Biochemist: The target is a bacterial toxin protein, and the sequence may cover one domain of it. The binder is a 92-residue minibinder. Every structure here, and every shift in ranking, is a computed estimate; nothing has been measured.
Target sequence: MKVKYFDWNREKSVLLKKKRGVSFEELVNVIIEGGLLDIIDHPNKEKFSNQQVFVIEFDDYIYLIPFVEDKEKYFLKTLYPSRKMTKIYLIERRKK
Starting binder sequence: MRRRKSLFLALPVLNGRRVVVIRLDPDGRIRYYLAPREDVREFIEKFSGKDPEEFVEELAKVFKEYYGTKSRYSRRRLYRRVIRRFLRRVRR
What does the site look like?

Structural biologist: On the target, it combines the strand around Lys4, Tyr5 and Phe6, the helix from Val28 to Glu33, and the stretch from Gly34 to Ile39, with Phe54, Glu57 and Tyr74 close by. It is largely greasy, with acidic spots at Glu33 and Glu57. The binder's strand 3 pairs with the target strand through the backbones of Tyr32 and Leu34, while its helices 1 and 3 cover either side. Each trial is compared with the parent sequence, the best design so far, which changes only when a variant ranks higher.

Biochemist: Trial 1 is R17H + D39K. What do those binder residues do beforehand?

Structural biologist: Arg17, in a loop, has no steady target contact. Asp39, on helix 1, lies lightly against target Lys2 and Val3. The pair is predicted to diminish binding. Lys39 still only grazes the target, at Met1 and Val3, while Leu34's backbone hydrogen bond to target Tyr74 disappears. A likely factor is charge: D39K puts a positive group near target Lys2.

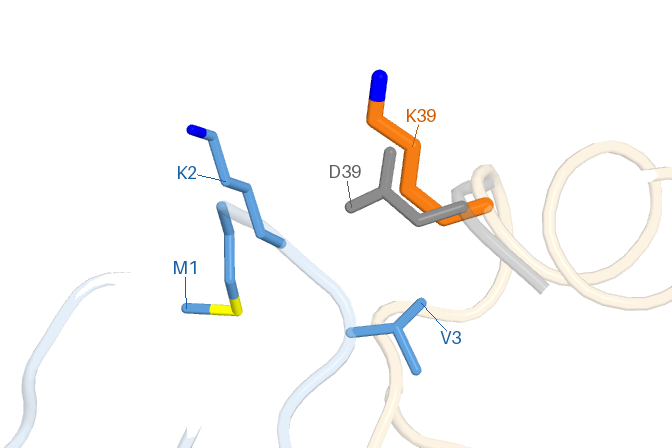
Close-up of D39K beside target residues Met1, Lys2 and Val3, with the old side chain in gray, the new one in orange and the target's residues in blue. Dashes in these pictures mark polar contacts in a single prediction; a bond that most other predictions lack is treated as absent in the text.

Biochemist: Trial 2 pairs A35S on strand 3 with F43Y on helix 1.

Structural biologist: Ala35 packs against target Val3, and Phe43 covers target Met1 and Val3. The variant ranks much lower, and the model no longer places the binder with confidence, so no new contacts can be read. Both mutations add a hydroxyl near greasy target residues, which may hurt, but the trial cannot separate them.

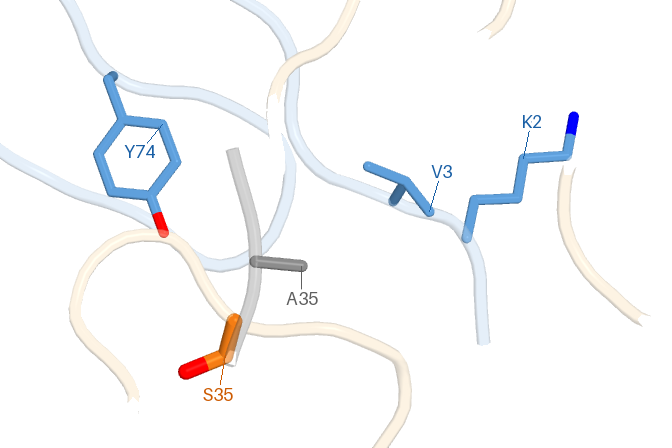
Close-up of A35S, with target residues Lys2, Val3 and Tyr74.

Biochemist: Trial 3 goes back to position 35 with R18H + A35G.

Structural biologist: Arg18, on strand 2, just brushes target Ile39; Ala35 sits on target Val3. This variant is superior by the score and becomes the parent sequence. His18 touches Ile39 as lightly as before, and Gly35 makes only slight contact with target Lys2, Val3 and Tyr74. Perhaps the smaller residue relieves crowding, though the contacts don't prove it, and R18H may contribute.

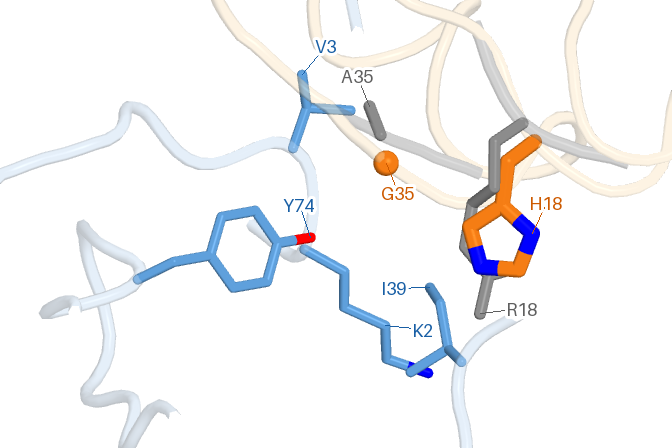
Close-up of A35G and R18H, with target residues Lys2, Val3, Ile39 and Tyr74.

Biochemist: Trial 4 is F43H + R80Y, one mutation on helix 1 and one on helix 3.

Structural biologist: Phe43 packs on target Met1 and Val3, and Arg80 forms a salt bridge with target Glu33. Predicted affinity decreases sharply, and the binding pose becomes uncertain. R80Y removes the positive charge facing Glu33, and F43H swaps a greasy ring for a more polar one. Either could plausibly matter; their shares are unknown.

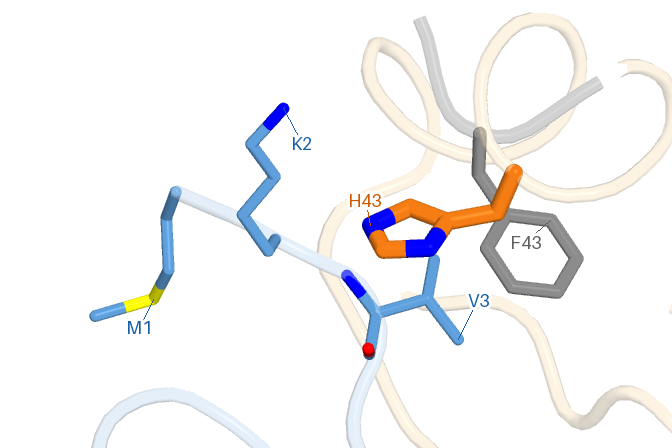
Close-up of F43H, with target residues Met1, Lys2 and Val3.

Biochemist: Trial 5 brings Y32K + R72M.

Structural biologist: Tyr32, on strand 3, packs on target Phe6, Val28 and Ile32. Arg72, on helix 3, has a salt bridge with target Glu57 but also sits near target Arg94, a like charge. The pair is predicted to boost binding, and both mutations are carried forward. Lys32 keeps Val28 and Ile32 and gains a hydrogen bond to target Asn29; Met72 touches Gly34, Leu37 and Glu57 only lightly. The new polar partner for Lys32 may help, as may moving a positive charge away from Arg94.

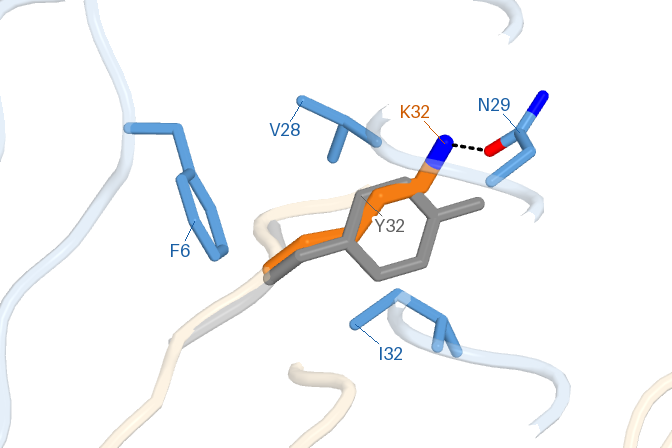
Close-up of Y32K, with target residues Phe6, Val28, Asn29 and Ile32.

Biochemist: Trial 6 is L34F + R76E.

Structural biologist: Leu34's side chain nestles among target Leu36, Phe54 and Tyr74, among others, while its backbone bonds with Lys4 and Tyr74. Arg76, on helix 3, packs on target Gly34 and Gly35 and hydrogen-bonds to the backbone of Glu57. The variant ranks far lower, without a dependable pose. R76E sets a negative charge near target Glu57, a probable liability, but the larger ring at 34 could also be at fault.

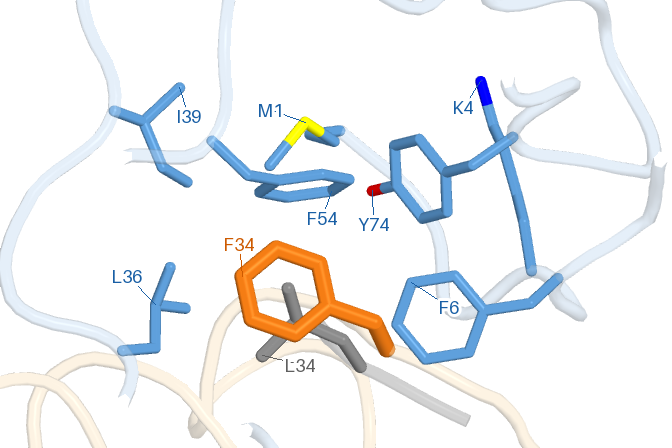
Close-up of L34F, with target residues Met1, Lys4, Phe6, Leu36, Ile39, Phe54 and Tyr74.

Biochemist: Trial 7 changes two strand 2 neighbors, V20I + I22K.

Structural biologist: Both original residues pack on target Ile32. The pair is strongly inferior by the score, even though Ile20 and Lys22 still reach Ile32. Lys32 loses its packing on target Val28. One inference is that Lys22 brings a charge to a greasy contact without gaining a polar partner, unlike Lys32 with Asn29.

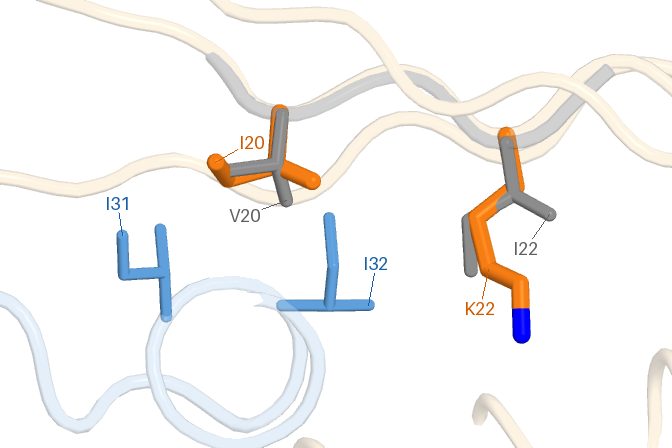
Close-up of V20I and I22K, with target residues Ile31 and Ile32.

Biochemist: Trial 8 is L34Y + G35D, side by side on strand 3.

Structural biologist: Leu34 fills the same greasy spot as before, and Gly35 lightly meets target Lys2, Val3 and Tyr74. Binding is predicted to diminish severely, and the pose can't be trusted. Tyr34 is bulkier and more polar than leucine, and Asp35 adds size and charge where glycine sits; which one dominates is unclear.

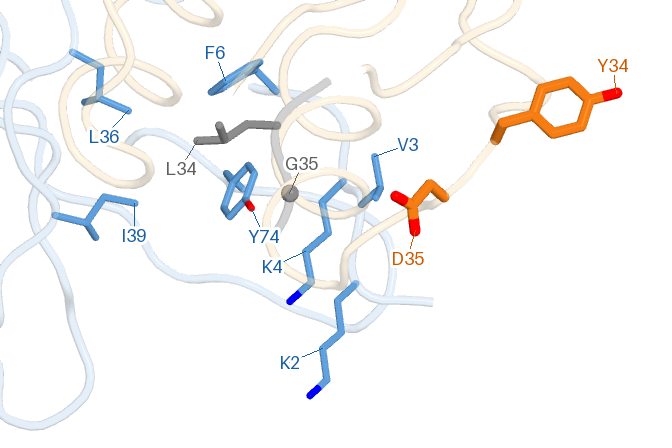
Close-up of L34Y and G35D, the variant laid onto the earlier design's pose, with target residues Lys2, Val3, Lys4, Phe6, Leu36, Ile39 and Tyr74.

Biochemist: Trial 9 combines L14F, in a loop, with V40A on helix 1.

Structural biologist: Leu14 packs on target Leu36, Leu37 and Ile39; Val40 only skims Val3. The variant ranks lower. Phe14 keeps all three neighbors and adds Asp38, and Arg76 picks up a salt bridge with target Glu33 while leaving Gly34 and Gly35. Local contacts therefore don't explain the drop.

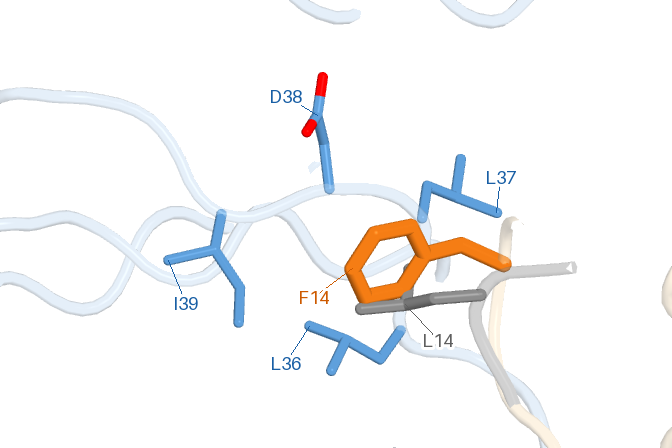
Close-up of L14F, with target residues Leu36, Leu37, Asp38 and Ile39.

Biochemist: Trial 10 is Y33F + F43I.

Structural biologist: Tyr33, on strand 3, lies across target Val3, Lys4 and Tyr5, and Phe43 packs on Val3. Predicted affinity decreases. Phe33 keeps the same three neighbors, and Ile43 even adds Met1. The loss of Tyr33's hydroxyl or of the ring at 43 might contribute, but the contact list doesn't settle it.

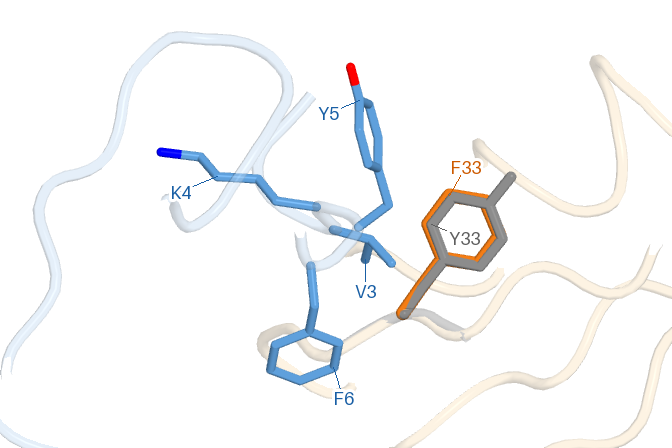
Close-up of Y33F, with target residues Val3, Lys4, Tyr5 and Phe6.

Biochemist: Trial 11 is L14T + Y79L.

Structural biologist: Leu14 covers target Leu36, Leu37 and Ile39, and Tyr79, on helix 3, packs on Glu33 and Gly34. The pair is inferior by the score. Thr14 exchanges Ile39 for Asp38, and Leu79 lets go of Gly34. Threonine is smaller and more polar than leucine, a likely poorer match for this greasy patch, though Y79L may share the blame.

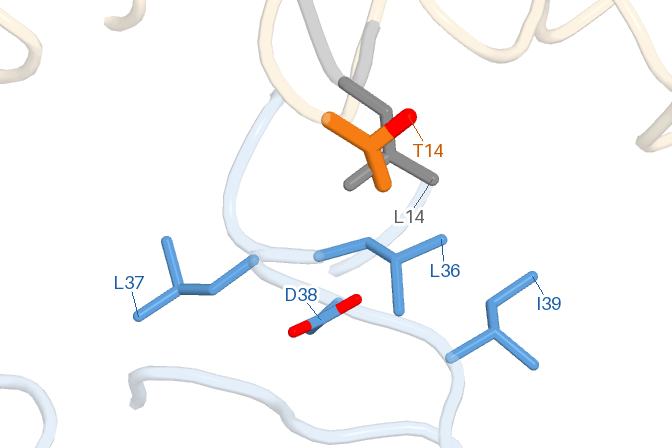
Close-up of L14T, with target residues Leu36, Leu37, Asp38 and Ile39.

Biochemist: Trial 12 is R41I + R76K.

Structural biologist: Arg41, on helix 1, has no steady target contact. Arg76 packs on target Gly34 and Gly35 and hydrogen-bonds to Glu57's backbone. This version ranks higher and becomes the parent sequence. Lys76 gives up those contacts for a salt bridge with Glu57, and Val40 now packs on Val3. The direct charge pairing is a reasonable explanation, but R41I's part is unknown.

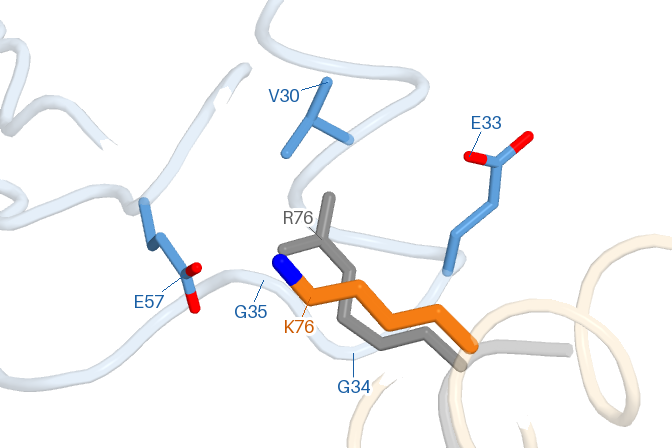
Close-up of R76K, with target residues Val30, Glu33, Gly34, Gly35 and Glu57.

Biochemist: Trial 13 is R31Q + M72L.

Structural biologist: Arg31, on strand 3, packs on target Tyr5, while Met72 just touches Glu57. Binding is predicted to weaken. Gln31 barely reaches Tyr5, whereas Leu72 packs more firmly on Glu57. The thinner contact at Tyr5 may count, but the two effects aren't separated.

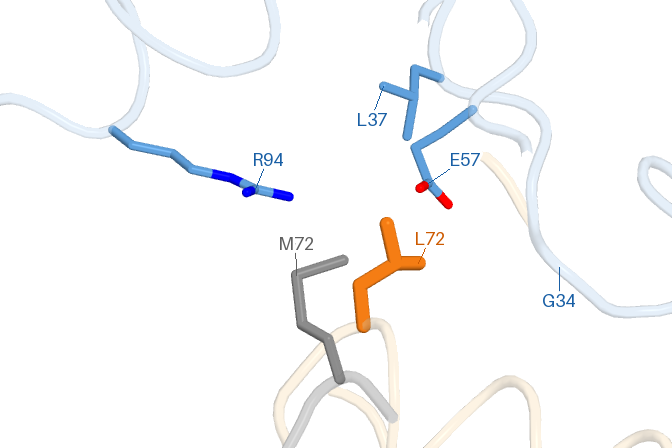
Close-up of M72L, with target residues Gly34, Leu37, Glu57 and Arg94.

Biochemist: Trial 14 returns to two known positions with V20A + Y79L.

Structural biologist: Val20 packs on target Ile32, and Tyr79 on Glu33 and Gly34. The score falls a long way. Ala20 still meets Ile32, and Leu79 keeps Glu33 but not Gly34. Both side chains are smaller than those they replace, so lost greasy surface is a fair guess.

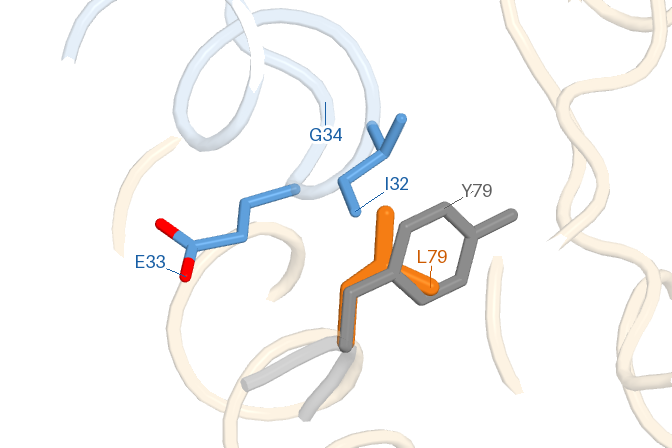
Close-up of Y79L, with target residues Ile32, Glu33 and Gly34.

Biochemist: Trial 15 is F43W + K64R.

Structural biologist: Phe43 packs on target Val3; Lys64, on helix 2, has no steady target contact. The result is essentially level, so the parent sequence stays. Trp43 covers both Met1 and Val3, but Lys76 loses its salt bridge with Glu57. Those changes might offset each other.

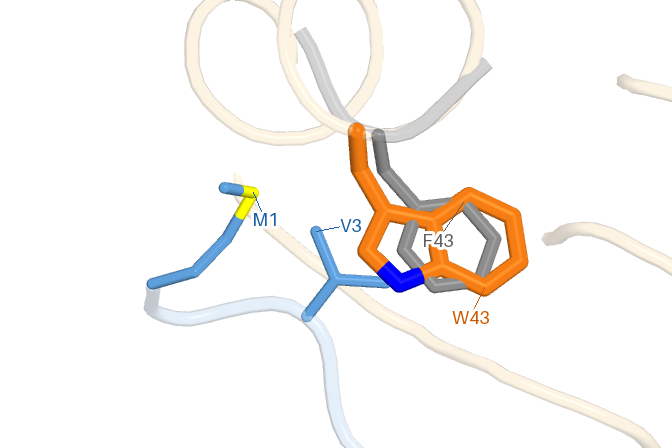
Close-up of F43W, with target residues Met1 and Val3.

Biochemist: Trial 16 is Y33K + R80Q.

Structural biologist: Tyr33 spans target Val3, Lys4 and Tyr5, and Arg80 pairs with Glu33. The variant ranks far lower, and its pose is unreliable. Y33K places a positive charge near target Lys4, and R80Q gives up the charge facing Glu33. Both are plausible causes.

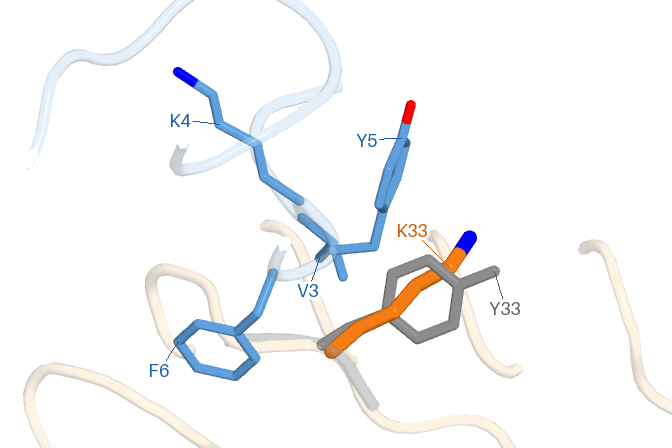
Close-up of Y33K, with target residues Val3, Lys4, Tyr5 and Phe6.

Biochemist: Trial 17 is P36I + I83A.

Structural biologist: Pro36, ending strand 3's contacts, packs on target Lys2; Ile83, on helix 3, packs on Ile32 and Glu33. Predicted affinity drops steeply, again with no trustworthy placement. Alanine offers less greasy surface to Ile32, but P36I could matter as much.

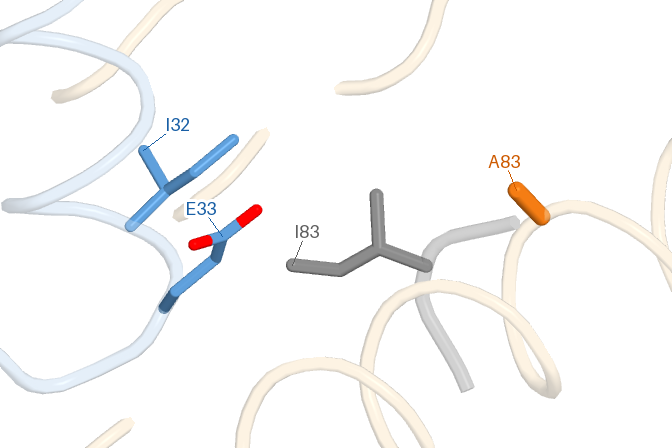
Close-up of I83A, the variant laid onto the earlier design's pose, with target residues Ile32 and Glu33.

Biochemist: Trial 18 is V20L + I22F.

Structural biologist: Both residues pack on target Ile32. The pair is markedly inferior by the score, and the pose is lost. Since both replacements are greasy but larger, crowding is a possible reason.

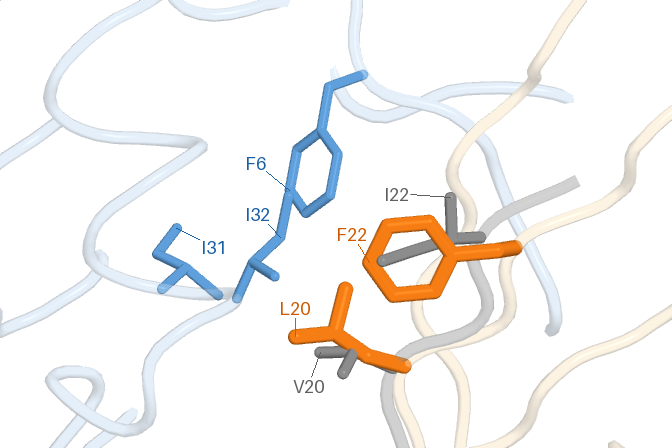
Close-up of V20L and I22F, with target residues Phe6, Ile31 and Ile32.

Biochemist: Which design leads overall?

Structural biologist: The one from trial 12, carrying R18H, A35G, Y32K, R72M, R41I and R76K. It ranks far above the start, with a confidently predicted interface.
Final binder sequence: MRRRKSLFLALPVLNGRHVVVIRLDPDGRIRKYLGPREDVIEFIEKFSGKDPEEFVEELAKVFKEYYGTKSMYSRKRLYRRVIRRFLRRVRR

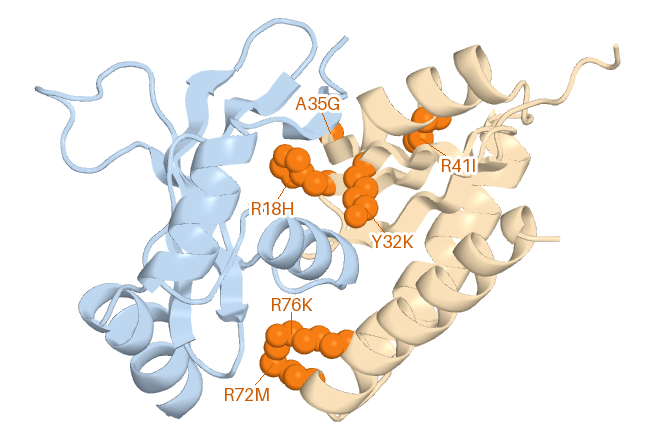
The whole final complex, with the target in pale blue, the binder in pale orange and the side chains that differ from the start as orange spheres.

Biochemist: So what does this target want from a binder?

Structural biologist: The predictions favor a strand that pairs with target Lys4 and Phe6 through the backbones of Lys32 and Leu34. Leu34 suits the greasy spot near Phe54 and Tyr74; both aromatic replacements fell badly, though always with a partner mutation. Lys32 can reach Asn29, and position 35 seems to want glycine rather than serine or aspartate. Tyr33 is best kept, since phenylalanine and lysine both came with losses.

Biochemist: And around that strand?

Structural biologist: Val20, Ile22 and Ile83 supply medium-sized greasy contacts to Ile32, and Leu14 does the same for Leu36, Leu37 and Ile39. Position 43 appears to favor a large greasy ring: tryptophan holds level, while tyrosine, histidine and isoleucine appear in losing pairs. On helix 3, a positive charge at 76 suits Glu57, Arg80 suits Glu33, and Tyr79 outranks leucine in both pairs tried. What to avoid is a negative charge at 76, an added positive charge near Lys2 or Lys4, and resizing the residues against Ile32. Most of these lessons come from paired mutations, so single changes would be needed to confirm each one.